# A minibinder against the sheet edge and helix of PhnG

The site on PhnG, a protein of the phosphonate C-P lyase system in Pseudomonadota, posed a mixed chemical problem. A β-strand offered backbone hydrogen bonds, nonpolar side chains lay along it, and arginines and lysine lined the neighbouring sheet and helix. A binder had to cover the greasy surface while accommodating those charges.

Target sequence: MDLSQNEAARKHWISMLSQALPEELETAFEALAESPDYRWLRPAESGLAMVRARAGGTGQRFNLGETTMTRASILLGDTAGHGYLIGRNKRHAELAAVFDALLQQPSLQSKLLESVIQPIAERLHSNKKQQSQETDKTRVEFFTMVRGESD

Starting minibinder, 93 residues: STGSLEFYMRGDGDEEPGTRDIILFLRIDNMFRFAVLELDEDGDYTVLSASLEVNGTETDLDPENFTVEPDEDGYLTITYTSPYEELVALLNQ

All structures and binding changes here were computed, and none was measured in an experiment.

At the start, the binder's first strand paired with the backbone of target M50, R52, R54 and G56, while its second and third strands reached the helix bearing target R10, K11 and I14. Each candidate was made from the best design so far and compared with it. Residues below belong to the binder unless marked as the target's.

## Around the target's basic side chains

Candidate 1, F32→H with Y75→W, was predicted to bind much worse. F32, on the third strand, had rested against target K11, and Y75, on the seventh, had only grazed target L48. The variant could not be placed reliably on the target, and neither swap could be singled out as the cause.

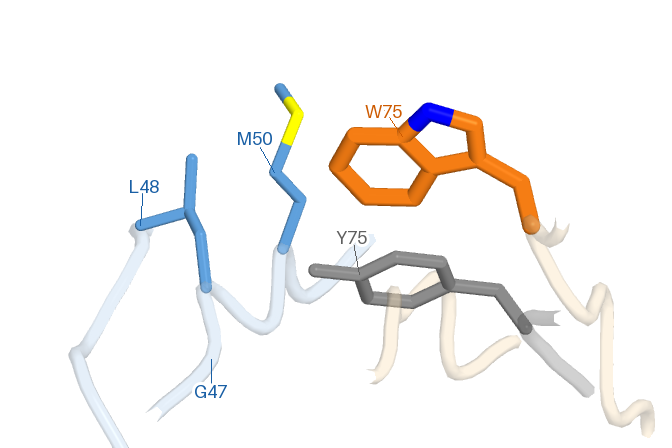
Y75→W beside target G47, L48 and M50, with the old side chain gray, the new one orange and the target's residues blue. Throughout, dashed lines are the polar contacts of just the one model drawn; a bond that most other predictions lack is treated as absent in the text.

In candidate 2, the loop swap D12→Y was predicted to be tolerated, with no real gain. The aspartate had formed a salt bridge and a backbone hydrogen bond with target R42. In a shifted pose, the tyrosine lay against target R42 and H82 and hydrogen-bonded to target S73 and H82, perhaps offsetting the lost charge pair. The swap was not kept.

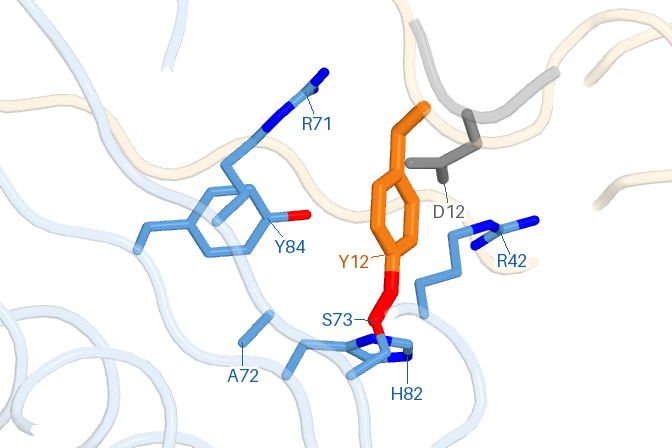
D12→Y among target R42, S73 and H82.

Candidate 3 combined D21→Q and F34→Y, and predicted binding was essentially unchanged. The neutral glutamine gave up the second strand's salt bridge to target R10. On the third strand, tyrosine preserved the ring's contact with target K11 and added a hydrogen bond to it. The pose moved here too, and neither swap was carried forward.

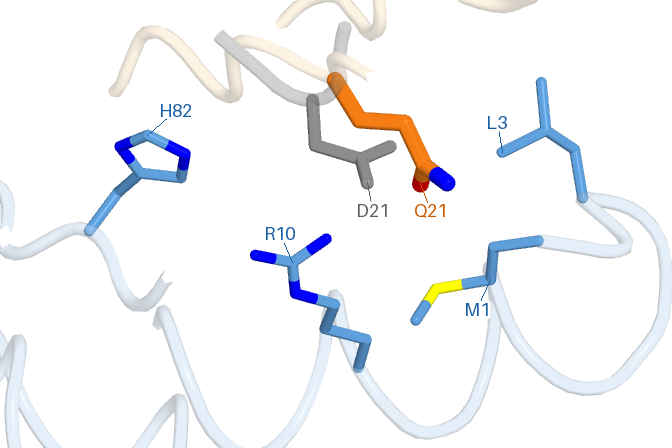
D21→Q near target R10 and H82.

N55→F with E58→K, candidate 4, was predicted to be severely damaging. N55 sat in a loop with no consistent target partner, whereas E58, on the fifth strand, had paired with target K11. Two lysines could have repelled each other, but the binding mode was uncertain and the phenylalanine may also have contributed.

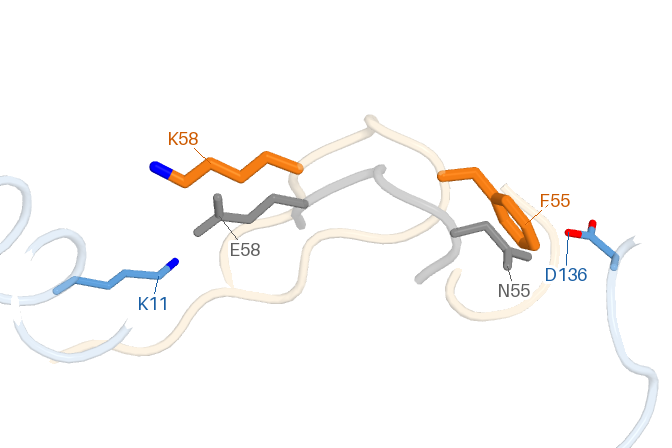
N55→F and E58→K laid onto the earlier design's pose, with target K11 and D136.

## The first strands and their flanks

Predicted binding was weaker for candidate 5, I23→A with Y75→G. On the second strand, I23 had nestled against target R10 and I14, with its backbone hydrogen-bonded to target Y84. Alanine offers less surface there, and glycine may have loosened the seventh strand. No dependable complex emerged to test either idea.

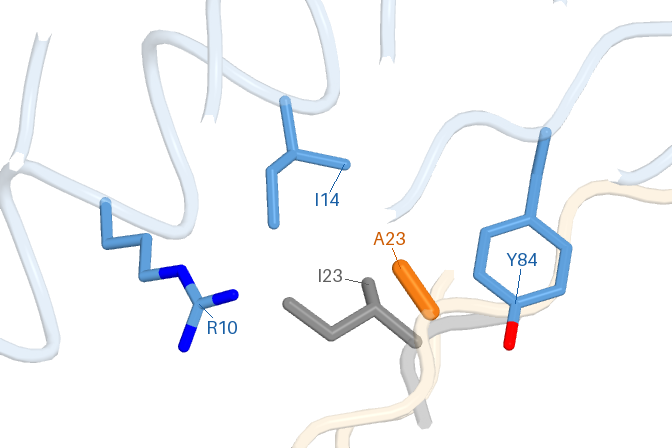
I23→A next to target R10, I14 and Y84.

Candidate 6, F7→H and F25→E, was predicted to weaken binding sharply. F7 had covered target V51 from the first strand, and F25 had lain on target S15 and S18 from the second. The variant found no clear placement, plausibly because polar groups now occupied sites where nonpolar rings had been shielded from water.

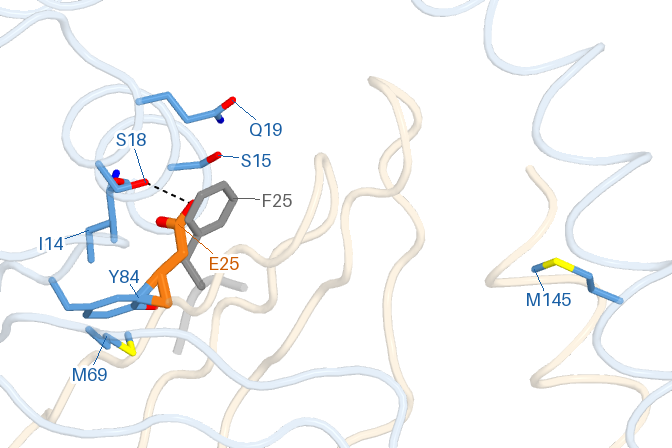
F25→E facing target I14, S15, S18 and Y84.

The pairing of G13→L and Y75→P in candidate 7 was predicted to be very harmful. The original residues had only brushed target R42 and L48, respectively, so lost contacts explained little. Removing a loop glycine or putting proline in this strand may have strained the fold.

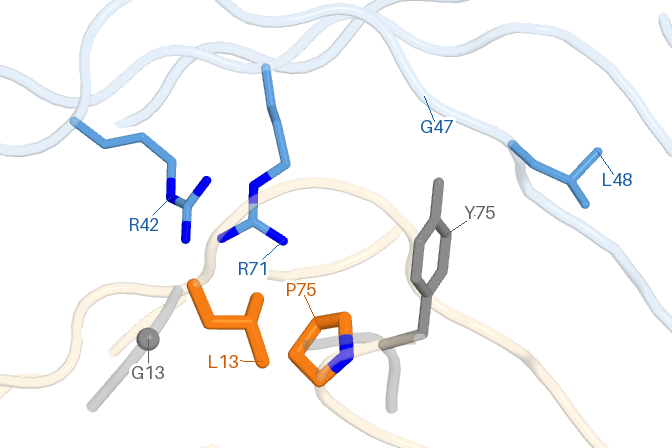
G13→L and Y75→P laid onto the earlier design's pose, near target R42 and L48.

With F34→Q alone, candidate 8 was predicted to bind far worse. The ring had leaned on target K11, and the glutamine variant had no well-defined pose. Since tyrosine had been tolerated in candidate 3, the position seemed to suit an aromatic ring, which can cover a lysine's hydrocarbon stem and attract its charge.

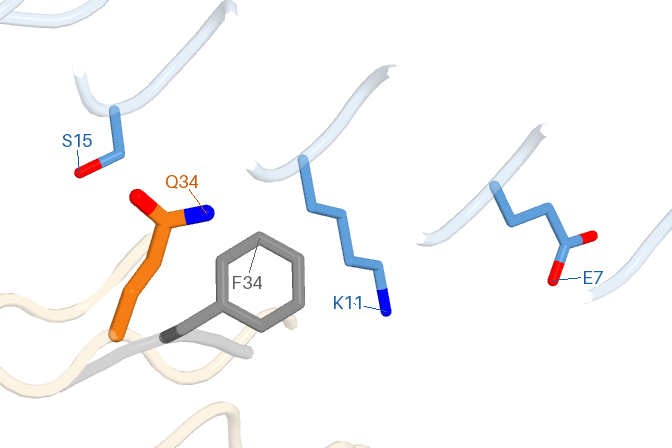
F34→Q beside target E7, K11 and S15.

Candidate 9 carried D29→H and E53→M and was predicted to be damaging. D29, in a loop, had made no lasting target contact, while E53, on the fourth strand, had formed a salt bridge with target K128. Losing acidic groups near a basic surface was a possible cause, though the modelled complex was too uncertain to tell.

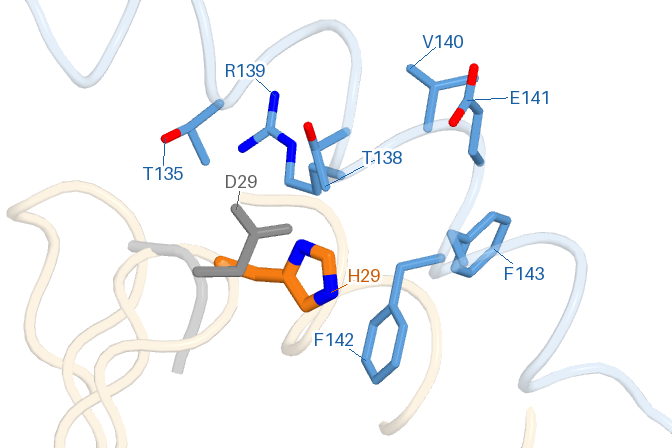
D29→H near target T135, R139 and F142.

## Side chains over the helix and sheet

F25→L with E58→D, candidate 10, was predicted to be harmless but no improvement. The smaller leucine lost contact with target S15 and S18, and the shorter aspartate no longer held target K11. New contacts, from T2 to the backbone of target G57 and from Y84 to target V146, may have compensated. The starting design remained the best design so far.

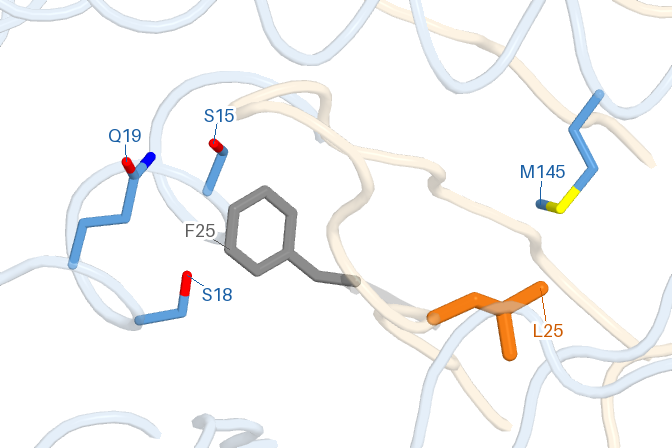
F25→L opposite target S15, S18 and Q19.

For candidate 11, D21→Q with I28→S, predicted binding was much weaker and the pose unresolved. D21 had paired with target R10, and I28, on the second strand, had pressed against target V51. Because D21→Q had been tolerated in candidate 3, suspicion fell on the small, polar serine in a nonpolar patch.

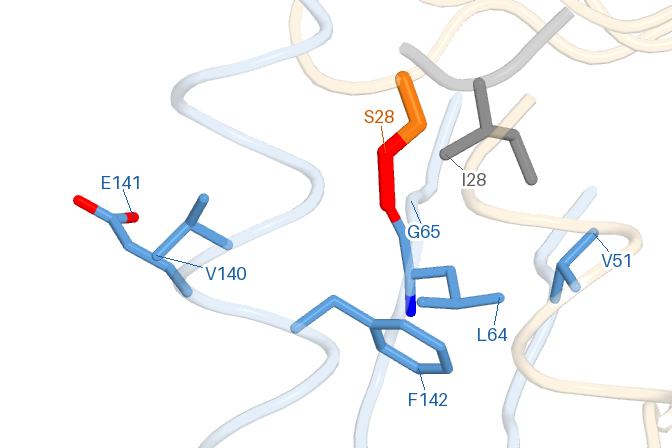
I28→S by target V51, L64 and G65.

Candidate 12, F25→W with F32→H, was predicted to weaken binding greatly. Both rings had faced the helix, F25 at target S15 and S18 and F32 at target K11. Tryptophan may have been too bulky, but no trustworthy pose showed this, and the histidine had also featured in the loss of candidate 1.

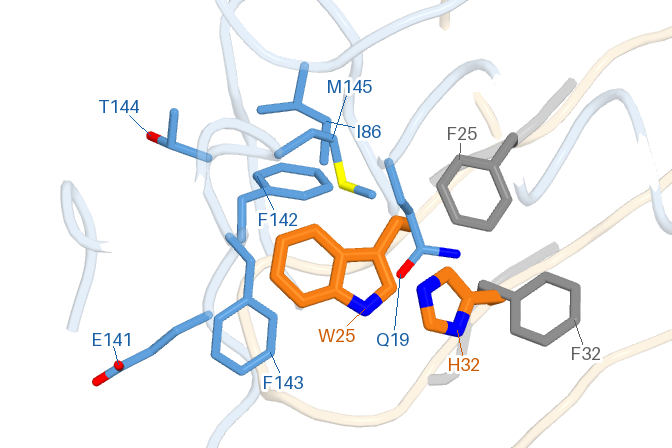
F25→W and F32→H laid onto the earlier design's pose, with target Q19, I86 and M145.

The lone swap Y8→R in candidate 13 was predicted to be harmful. On the first strand, Y8 had paired with the backbone of target M50 and covered its side chain. Arginine can make the same backbone bonds, so the poorly defined complex suggested that the ring mattered, or that a positive charge near target R52 was unwelcome.

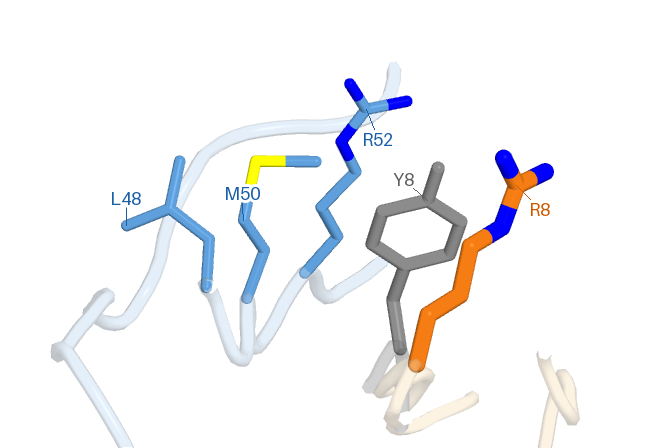
Y8→R alongside target L48, M50 and R52.

Candidate 14, D21→R with F32→M, was predicted to bind worse. It replaced the acidic partner of target R10 with a like charge and removed a ring from target K11. Repulsion was a reasonable guess, but the placement was ambiguous and the swaps were not separated.

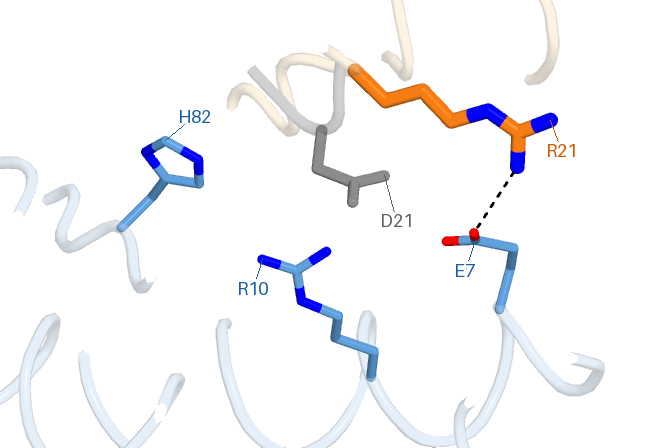
D21→R near target E7, R10 and H82.

Y8→I and L24→I together, candidate 15, were predicted to be highly damaging, and the binder had no settled position. L24, on the second strand, had only skimmed target Y84, whereas Y8 had sat on target M50. With arginine also unfavourable at position 8, loss of the ring was the likelier explanation.

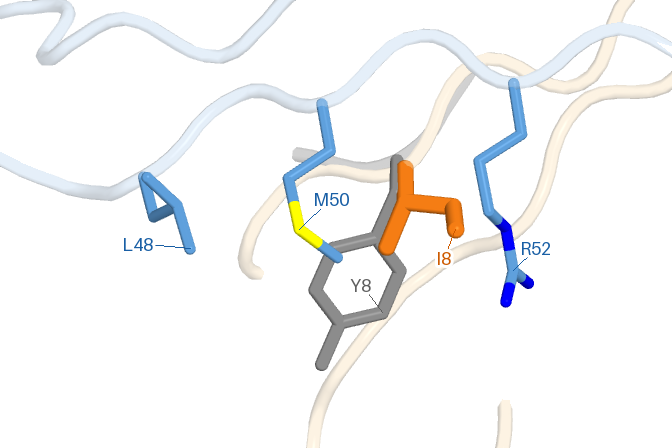
Y8→I against target L48, M50 and R52.

## The helix-facing strands and the paired edge

Candidate 16, I23→P with L24→I, was predicted to strengthen binding substantially and became the best design so far. Proline retained the contacts with target R10 and I14 and the backbone hydrogen bond to target Y84, and also reached target H82. I24 remained marginal, near target R71 and Y84. Elsewhere, M9 met target Y84, R27 met target Q19 and Y75 hydrogen-bonded to the backbone of target L48, while L26 left target A49. Proline's rigid ring may have fixed a useful local shape, though the gain belonged to the pair.

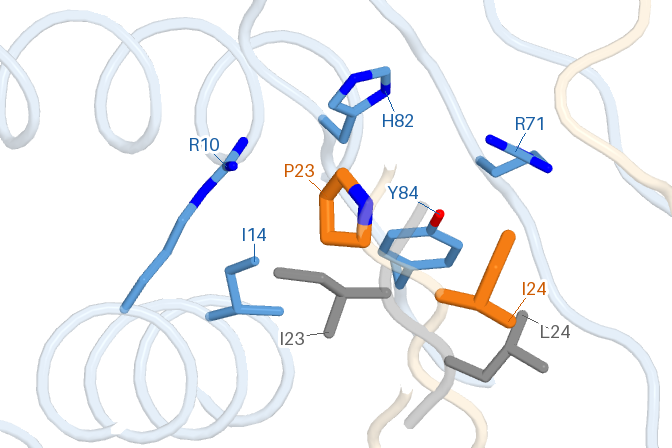
I23→P and L24→I among target R10, I14, R71, H82 and Y84.

Added to that design, F32→E in candidate 17 was predicted to be strongly advantageous, and it was kept. By then F32 had only a glancing contact with target Q19, whereas the glutamate hydrogen-bonded to target S15. L26 regained target A49, R27 formed a hydrogen bond to target Q19, and N30 touched target T135. A carboxylate probably suited this polar stretch of helix, near target K11, better than an underused ring. The earlier histidine and methionine variants had lacked that charge, but had also carried other swaps.

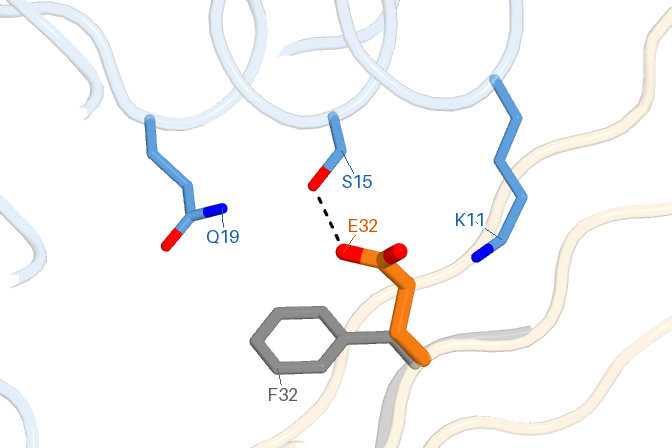
F32→E beside target K11, S15 and Q19.

Predicted binding was stronger for candidate 18, S4→T with R33→F, and both swaps were retained. Threonine preserved the first strand's backbone pairing with target R54. Position 33, on the third strand, had no persistent target contact before or after, and N30 lost its contact with target T135. The contacts did not explain the gain, although both new residues tend to favour β-strands.

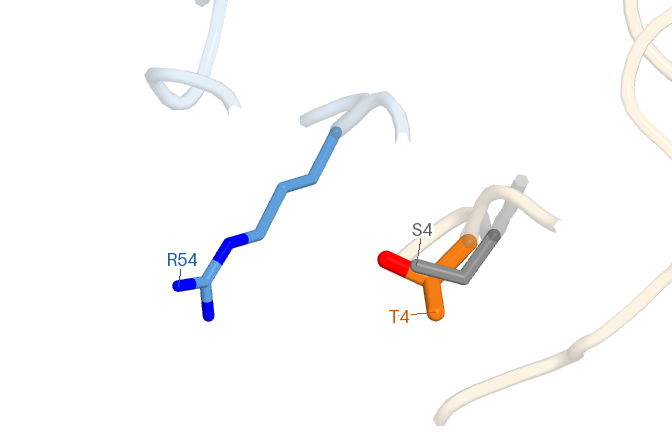
S4→T next to target R54.

## The whole interface

Candidate 18 was the best design overall, carrying S4→T, I23→P, L24→I, F32→E and R33→F. It had a confidently modelled interface and was predicted to bind far better than the start.

Final sequence: STGTLEFYMRGDGDEEPGTRDIPIFLRIDNMEFFAVLELDEDGDYTVLSASLEVNGTETDLDPENFTVEPDEDGYLTITYTSPYEELVALLNQ

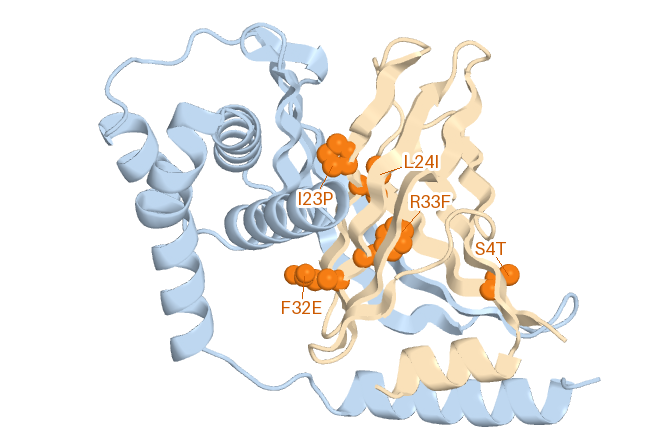
The final complex, with the target pale blue, the binder pale orange and the side chains that differ from the start as orange spheres.

The predictions favoured a paired strand edge, with T2, T4, E6 and Y8 bonded to the backbone of target G56, R54, R52 and M50. They favoured a ring at position 8 and nonpolar side chains at 5, 7, 9, 26 and 28 over target A49, V51 and A53. Against the helix, the preferred set was proline at 23 with isoleucine beside it, phenylalanine or possibly leucine at 25, an aromatic at 34 and glutamate at 32.

Acids met the target's basic groups in the final model, E6 pairing with target R52 and R61, and E32 and E53 with target K11. The salt bridges from positions 12, 21 and 58 appeared dispensable. The clearest things to avoid, according to the predictions, were Y8→R and F34→Q. Paired swaps also argued, less directly, against polar residues at 7, 25 and 28, positive charges at 21 and 58, and replacing Y75.